The target was a DUF4357 domain-containing protein from Nocardiaceae.

Target sequence: MGRKPAEDMQLLLRLGLLKPSQVLRFPQPRKGLTHKAIVESDGTLRFQNTRYHSPTGAANAAAGTSNNGWLAWRLADGRNLDALRAKARKEMKRK

Starting antibody Fv, numbered sequentially along each chain: VH: EVQLVESGGVLVKPGGSLKLSCAASGFSINVPYMSWVRQTPEKRLEWVATINLIFNEPYYTDDVKGRFTVSRDNARNNLFLQMSHLRSEDTGIYYCSRTDVYSPNPFWGRGTTLTVSS VL: DIQMTQSPTSLSVSVGETVTITCRISENDDLALAWYQQKEGKSPQLLVYAVDNLADGVPSRFSGSGSGTQYSLKINSLQSEDFGNYYCQHYEDFPATFGGGTKVEIK

Predicted complex (target, then binder):
């Protein structure tokens, strides 16, 4: 059984790299849109009142096309979820 | 049960230094976020500092940068706010809080009162 | 820096009235806005997060709304236990900034 996206989101929360109620942004500049999702305390993303168990699921729902949600969803400072995940994985390896 | 108990607030003259303590019980302070928030005599709330204690990454409001430092003692399960060059504008009730990753509802202590006056 | 202007500074209202408190933010549209209630002698308590999400245990007579630079907290049919101070907070990455507060007094 492999690692699931929900486990990575929960790790980001446990390490404080994300917070419950954190707002994430997915800009689509060519369409003039910025989608917004809320980080829930269980690691899910809430987009338009639907909970998604992965960042990719939420991004696909928002854009209507296939997306890498770890690259699509960003903090206010512009860092994406994958940058946070890389920091989390580095911390877990430090022992 | 989770508790946060602040202490160390006293009367201090302007320019003075003081260290506030926050004793945590019911959890280890090796948590992602703990914060200091102060309330002025005019009842304004002012965020002072937050620290991610896992990465040891502190954040300060601009007004206190260079004057205040957050630190900890893991053995005693204490968070500290070291303050220097105190001003009358620093007067207030200082709260320690756990701004939690497990719930959007933070846990707050009862506060300790600092008065900066000649 | 995010500047926040909260109005009114105080209200004197009767039980059963509807109250609206506003918070104006100096920057762009942002969903990272919360509302806190502080009763006399107690620490602040979260009411609303992400503009319009009620925190656990908060009565449904409270609601949040807004977008862009202007946000509101509404209290429908105010109860006697609702008196106290109310604060908006912008809690995007640090710094986290509070509004100046609104004192709600019951006649």
């Amino acid at each position: 059984m492999g690692r699931k996206p929900a486990e990575d989101m929960q790790l980001l929360l446990r390490l404080g790299l994300l917070k419950p109620s954190q707002v994430l942004r997915f800009p689509q500049p060519r369409k003039g849109l910025t989608h917004k999702a809320i980080v829930e305390s269980d690691g899910t993303l809430r987009f338009q009142n639907t909970r998604y168990h992965s960042p990719t699921g939420a991004a696909n729902a928002a854009a209507g096309t296939s997306n890498n949600g770890w690259l699509a969803w960003r903090l206010a400072d512009g860092r994406n979820l994958d940058a946070l995940r890389a920091k989390a994985r580095k911390e877990m390896k430090r022992k | 049960e989770v508790q946060l108990v602040e202490s160390g607030g006293v009367l201090v003259k302007p320019g003075g230094s003081l260290k506030l303590s926050c004793a945590a019980s019911g959890f280890s302070i090796n948590v992602p976020y703990m914060s200091w928030v102060r309330q002025t005599p005019e009842k304004r709330l002012e965020w002072v500092a937050t620290i991610n204690l896992i990465f040891n990454e502190p954040y300060y409001t601009d007004d206190v940068k260079g004057r205040f430092t957050v630190s900890r003692d893991n053995a005693r399960n204490n968070l500290f706010l070291q303050m220097s060059h105190l001003r009358s504008e620093d007067t207030g009730i200082y709260y320690c809080s756990r701004t939690d990753v497990y719930s959007p509802n933070p846990f707050w202590g009862r506060g300790t009162t600092l008065t900066v006056s000649s | 820096d995010i500047q926040m202007t909260q109005s009114p500074t105080s209200l004197s209202v009767s039980v059963g009235e509807t109250v609206t408190i506003t918070c104006r933010i100096s920057e762009n549209d942002d969903l990272a806005l919360a509302w806190y209630q502080q009763k006399e002698g107690k620490s602040p308590q979260l009411l609303v997060y992400a503009v319009d999400n009620l925190a656990d245990g908060v009565p449904s007579r409270f609601s949040g709304s807004g977008s862009g630079t202007q946000y509101s907290l509404k209290i429908n049919s105010l109860q006697s236990e609702d008196f106290g101070n109310y604060y908006c907070q912008h809690y995007e990455d640090f710094p986290a900034t509070f509004g100046g507060g609104t004192k709600v007094e019951i006649k």

All structures, and all gains or losses in binding, were computed rather than measured.

## Step 1

Light p.Asp29Thr/p.Asn53Leu replaced a CDR-L1 aspartate that grazed target Lys36 and a CDR-L2 asparagine hydrogen-bonded to target Arg46. The pair was a predicted downgrade to binding. No reliable pose emerged. Leucine's side chain cannot hydrogen-bond to arginine, which may have contributed.

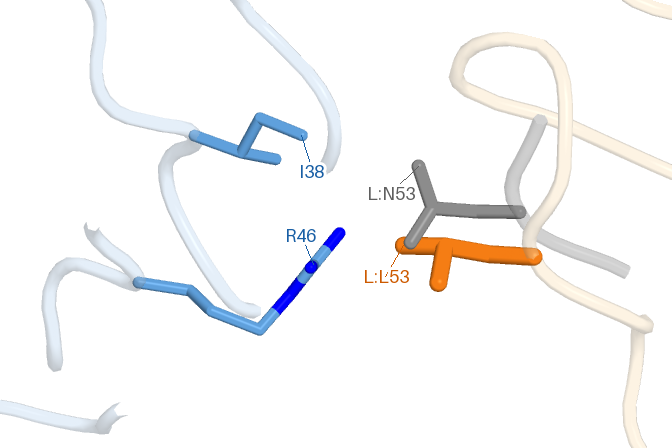
Light p.Asn53Leu with target Ile38 and Arg46 (old side chain gray, new orange, target blue). Throughout, dashed lines are the polar contacts of just the one model drawn; the description keeps to bonds found in a majority of the models.

## Step 2

Heavy p.Phe55Leu accompanied light p.Tyr91Leu/p.Glu92Asp. Heavy Phe55 (CDR-H2) had rested against target Leu15, Leu17, Lys87 and Glu91. In CDR-L3, light Tyr91 had hydrogen-bonded to the backbone of target Ser21, and light Glu92 had paired with target Arg25. The swaps likely made a looser binder than the reference, the best design so far. The pose was uncertain; all three side chains shrank, perhaps losing reach.

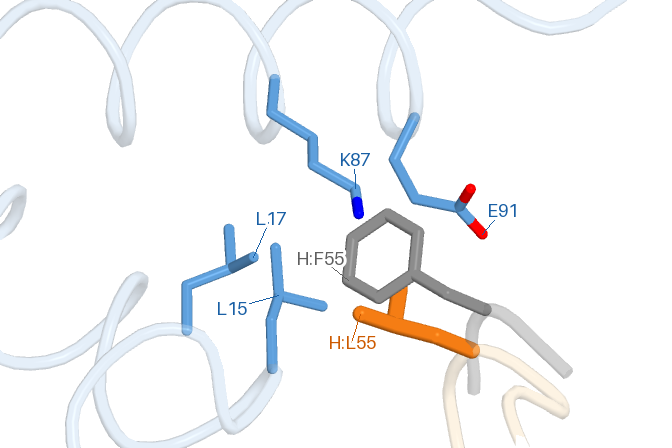
Heavy p.Phe55Leu with target Leu15, Leu17, Lys87 and Glu91.

## Step 3

Heavy p.Ile54Val trimmed a CDR-H2 residue lying against target Leu15. The variant was expected to bind less avidly. It could not be placed confidently, suggesting that even one carbon mattered to this hydrophobic contact.

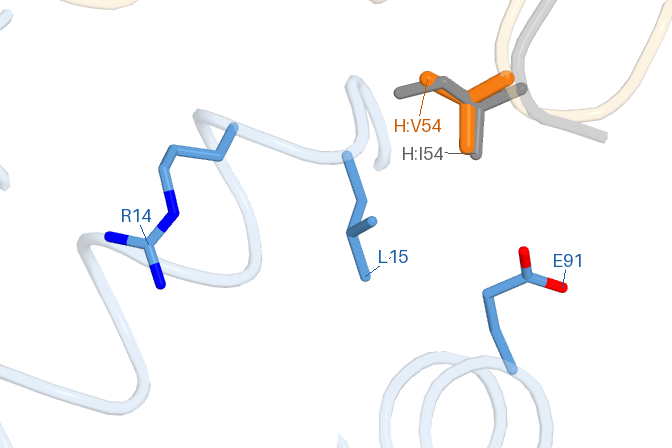
Heavy p.Ile54Val with target Arg14, Leu15 and Glu91.

## Step 4

Heavy p.Pro32Ala/p.Ile54Val repeated that swap and removed a CDR-H1 proline touching target Gly16. The prediction put it behind the reference. The pose was again unresolved, so alanine offered no evident rescue.

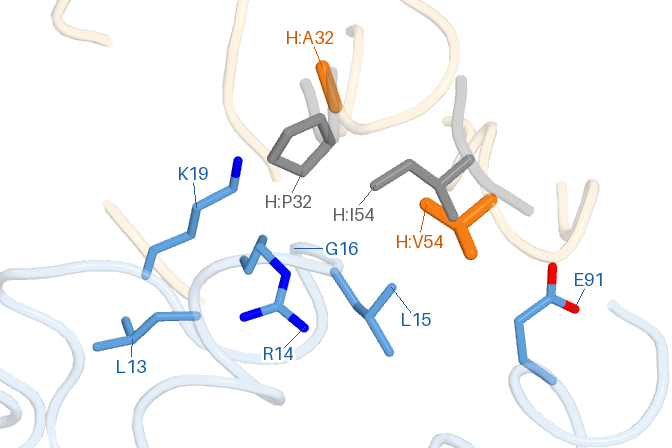
Heavy p.Pro32Ala/p.Ile54Val with target Leu15 and Gly16.

## Step 5

Heavy p.Tyr33Trp was paired with light p.Tyr91Asp. Heavy Tyr33 (CDR-H1) had hydrogen-bonded to the backbone of target Gly16 and contacted target Lys19; light Tyr91 had engaged target Ser21. This was a large predicted upgrade and became the reference.

Heavy Trp33 kept the Gly16 bond, light Asp91 formed a backbone hydrogen bond with target Lys19, and light Asp29 gained a salt bridge to target Arg25. A broader ring and an acid near lysine plausibly suited this loop, but neither swap was tested alone.

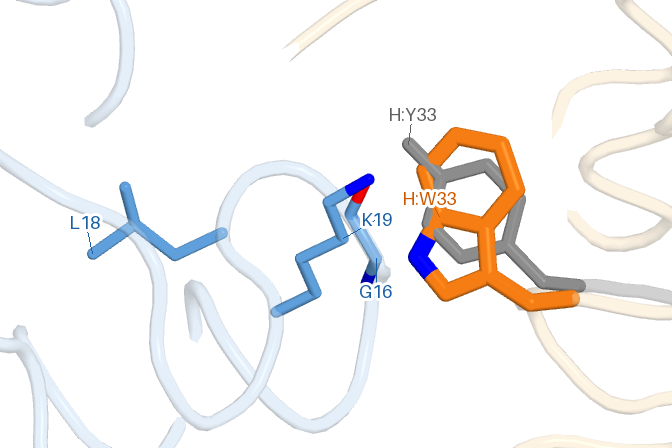
Heavy p.Tyr33Trp with target Gly16, Leu18 and Lys19.

## Step 6

Light p.Leu31Trp enlarged a CDR-L1 residue that only brushed target Val23 and Lys36. It likely made a much looser binder. No dependable pose was found, possibly because the indole lacked room.

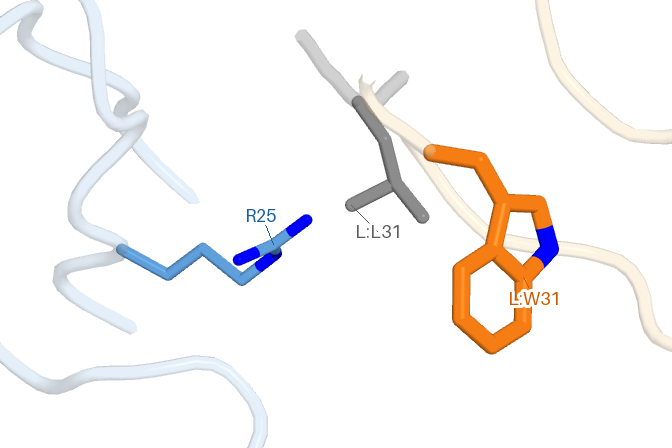
Light p.Leu31Trp with target Arg25.

## Step 7

Heavy p.Asn52Tyr joined light p.Asp29Val/p.Leu31Ile. Heavy Asn52 (CDR-H2) had hydrogen-bonded to the backbone of target Leu15, light Asp29 had paired with target Arg25, and light Leu31 had made only glancing contact. The variant was expected to bind far less avidly. Its placement was uncertain; losing the compact amide, the charge or both could explain this.

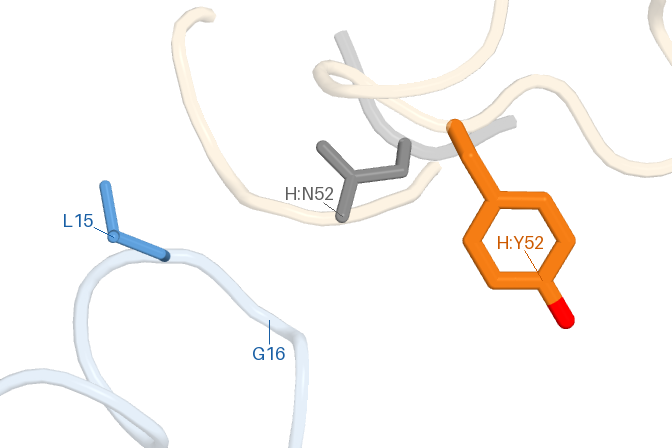
Heavy p.Asn52Tyr, overlaid on the reference pose, with target Leu15 and Gly16.

## Step 8

Heavy p.Val101Ala came with light p.Glu92Met. Heavy Val101 (CDR-H3) had touched target Arg14, while light Glu92 had engaged target Gln22, Arg25 and Ala76. The variant was predicted to trail the reference. Heavy Ala101 still reached Arg14, but light Met92 merely lay against Gln22, making the lost Arg25 salt bridge a plausible cause.

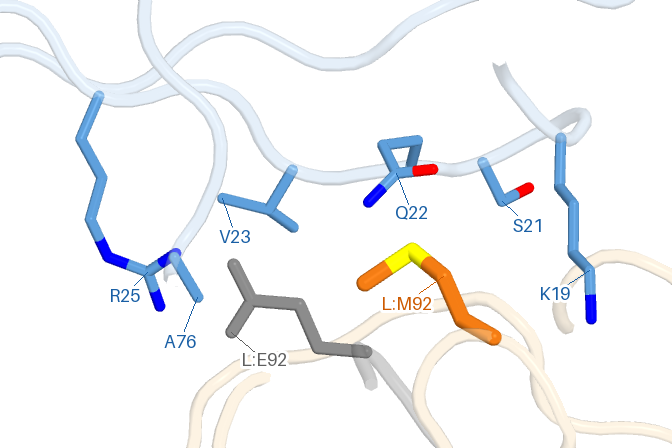
Light p.Glu92Met with target Gln22, Arg25 and Ala76.

## Step 9

Heavy p.Pro32Ala/p.Phe55Leu and light p.Glu92Leu altered two residues contacting target Leu15 and the glutamate paired with target Arg25. Together they were a large predicted downgrade. No convincing pose remained, perhaps because hydrophobic packing and a charge pair were disturbed at once.

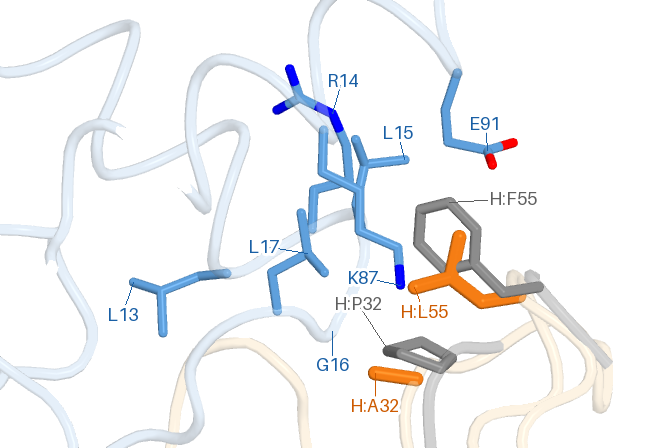
Heavy p.Pro32Ala/p.Phe55Leu with target Leu15, Gly16, Lys87 and Glu91.

## Step 10

Light p.Asp93Lys reversed the charge of a CDR-L3 residue that skimmed target Ala76. It likely made a tighter binder and became the reference.

Light Lys93 settled against target Asp77 and the pose shifted. Heavy Tyr102 (CDR-H3) gained packing on target Ser21 and Gln22, while heavy Val101 left target Arg14. Lysine probably suited the acidic neighbor better than aspartate, although no salt bridge appeared.

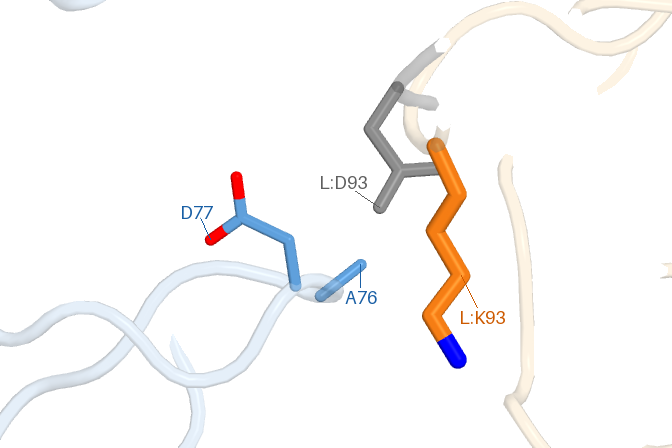
Light p.Asp93Lys, with the old binder overlaid on the new pose, beside target Ala76 and Asp77.

## Step 11

Light p.Glu92Asp shortened the acid that paired with target Arg25 and touched target Ala76. The variant was expected to bind less avidly. Light Asp92 kept Ala76 but lost the salt bridge, even as light Asp29 gained one to Arg25. Length, as well as charge, seemed to matter.

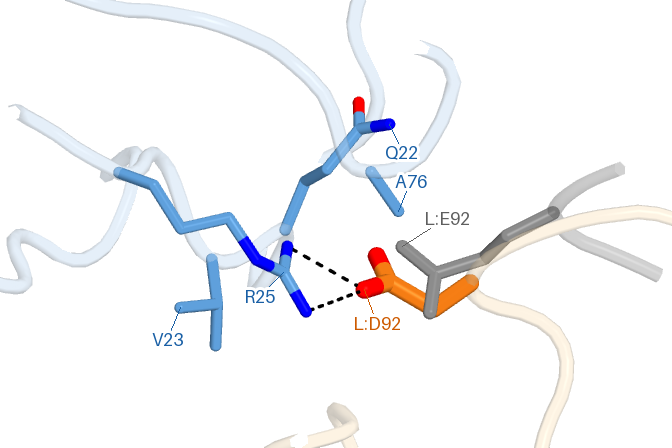
Light p.Glu92Asp with target Arg25 and Ala76.

## Step 12

Heavy p.Ile29Ala/p.Pro32Val/p.Phe55Ile changed three residues. Heavy Ile29 (CDR-H1) had no stable contact, heavy Pro32 touched target Leu15 and Gly16, and heavy Phe55 spanned target Leu15, Leu17, Lys87 and Glu91. The variant came out ahead in the prediction and became the reference.

Heavy Ala29 stayed clear of the target, heavy Val32 only grazed it, and heavy Ile55 retained Leu15 and Glu91. Heavy Tyr102 gained target Val23. These contacts did not readily explain the gain, and no swap could be credited alone.

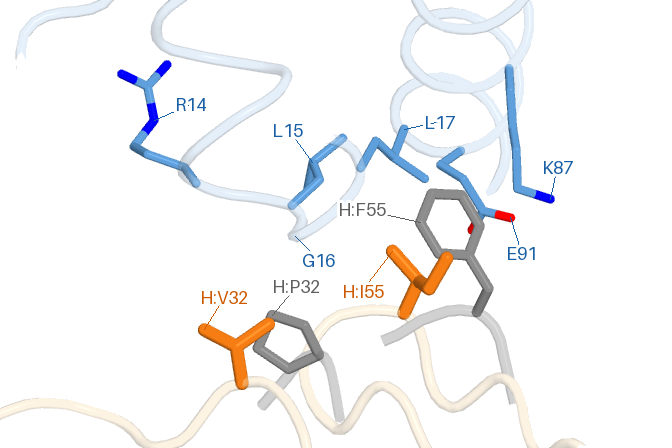
Heavy p.Pro32Val/p.Phe55Ile with target Leu15, Gly16, Leu17 and Glu91.

## Step 13

Light p.Glu92Gly removed the side chain engaging target Arg25 and Ala76. This was a large predicted downgrade. The pose moved, and although light Asp30 paired with Arg25, heavy Trp33 lost its bond to target Gly16 and heavy Tyr102 left target Ser21 and Gln22. The glutamate may have anchored the whole orientation.

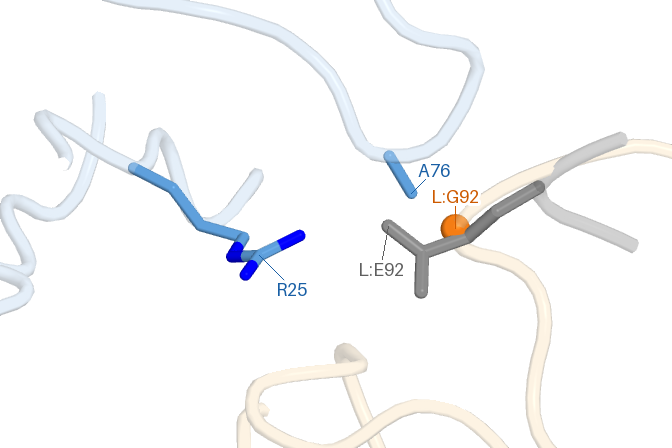
Light p.Glu92Gly with target Arg25 and Ala76.

## Step 14

Heavy p.Ile55Thr/p.Asp100Glu accompanied light p.Glu92Ser. Heavy Ile55 had contacted target Leu15 and Glu91, heavy Asp100 (CDR-H3) had brushed target Lys19, and light Glu92 had paired with target Arg25. The swaps likely made a much looser binder. No trustworthy pose emerged; small polar residues presumably replaced neither the hydrophobic contact nor the salt bridge.

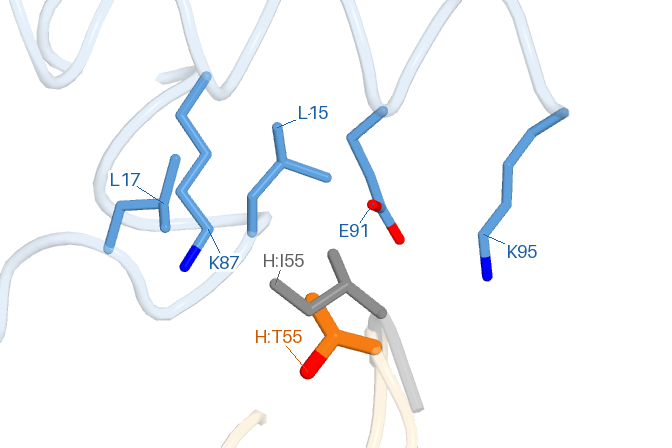
Heavy p.Ile55Thr with target Leu15, Leu17 and Glu91.

## Step 15

Light p.Lys93Gly deleted the side chain resting on target Asp77. The variant was expected to bind far less avidly. Light Gly93 made no lasting contact, and a shifted pose broke the bond between heavy Trp33 and target Gly16 and brought heavy Glu57 near the like-charged target Glu91. Lost packing or a floppier loop may have been responsible.

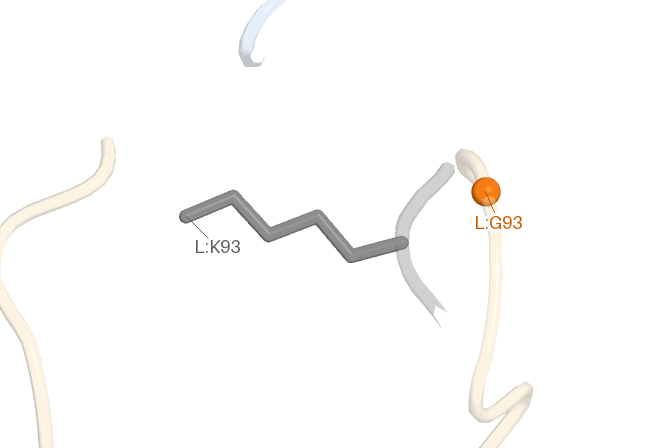
Light p.Lys93Gly, with the old binder overlaid on the new pose and no target residue close enough to draw.

## Step 16

Light p.Asp29Ser/p.Asp30Leu/p.Lys93Leu neutralized three charges. Light Asp29 had grazed target Arg25, light Asp30 had formed a backbone hydrogen bond with it and a salt bridge with target Lys36, and light Lys93 had touched target Asp77. The variant was predicted to fall behind the reference.

Light Ser29 lost contact, light Leu30 kept the backbone bond and lay against target Arg25 and Thr34, and light Leu93 touched target Ala76 and Asp77. Added packing apparently did not compensate for the lost charges.

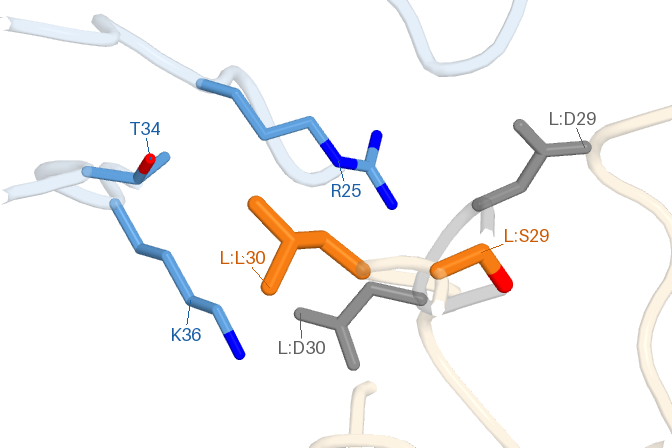
Light p.Asp29Ser/p.Asp30Leu with target Arg25, Thr34 and Lys36.

## Step 17

Heavy p.Glu57Pro/p.Tyr102Glu joined light p.Leu31Phe. Heavy Glu57 (CDR-H2) had paired with target Lys87, heavy Tyr102 had covered target Ser21, Gln22 and Val23, and light Leu31 had skimmed target Arg25 and Ala76. The set was a large predicted downgrade. Its pose was indeterminate; the lost salt bridge, lost ring and added bulk were all plausible causes.

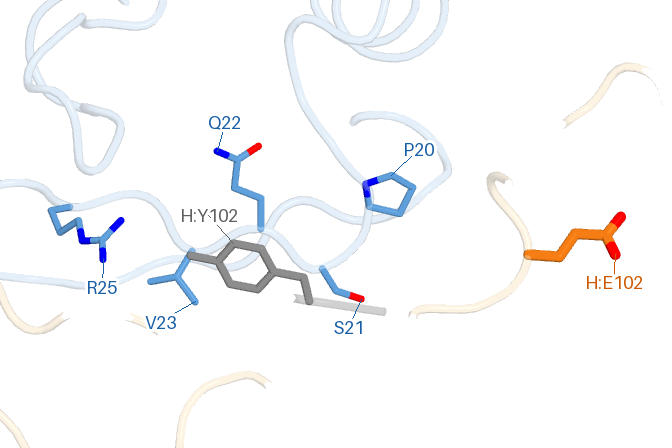
Heavy p.Tyr102Glu, overlaid on the reference pose, with target Ser21, Gln22 and Val23.

## Step 18

Heavy p.Ile55Val shortened the residue contacting target Leu15 and Glu91. It likely made a much looser binder. Heavy Val55 kept only Glu91, and heavy Tyr102 lost target Val23. Valine seemed too short to reach Leu15.

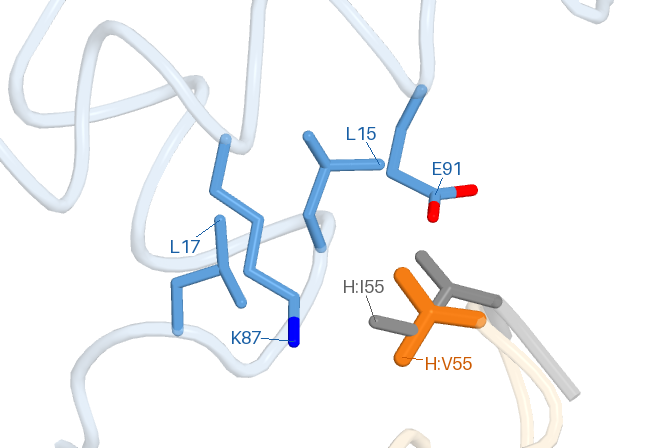
Heavy p.Ile55Val with target Leu15, Leu17, Lys87 and Glu91.

## Final design and target preferences

The step 12 design was the best overall, with a confidently modelled interface and far better predicted binding than the start. It carried heavy p.Ile29Ala/p.Pro32Val/p.Tyr33Trp/p.Phe55Ile and light p.Tyr91Asp/p.Asp93Lys.

Final sequence: VH: EVQLVESGGVLVKPGGSLKLSCAASGFSANVVWMSWVRQTPEKRLEWVATINLIINEPYYTDDVKGRFTVSRDNARNNLFLQMSHLRSEDTGIYYCSRTDVYSPNPFWGRGTTLTVSS VL: DIQMTQSPTSLSVSVGETVTITCRISENDDLALAWYQQKEGKSPQLLVYAVDNLADGVPSRFSGSGSGTQYSLKINSLQSEDFGNYYCQHDEKFPATFGGGTKVEIK

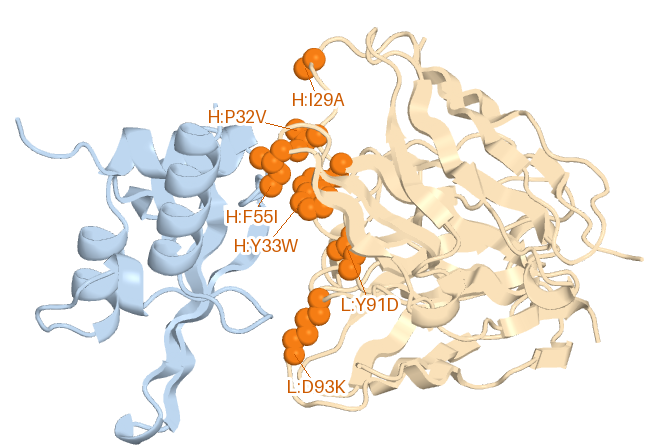
The final complex, with the target pale blue, the binder pale orange and side chains that differ from the start as orange spheres.

Around target Leu15 and Gly16, the predictions favored isoleucine over valine at heavy 54 and 55, with heavy Asn52 and Trp33 hydrogen-bonding to the target backbone. Heavy Tyr102 supplied an aromatic face for the target strand from Ser21 to Val23. Acids met the target's basic residues: light Glu92 at Arg25, light Asp30 at Lys36 and heavy Glu57 at Lys87. Light 93, beside target Asp77, favored lysine. Support for heavy 33, 52, 57 and 102 and light 30 and 91 came only from contacts and combined swaps.

The predictions disfavored shortening or neutralizing light Glu92, placing aspartate or glycine at light 93, putting a bulky ring at light 31, and trimming either isoleucine on target Leu15.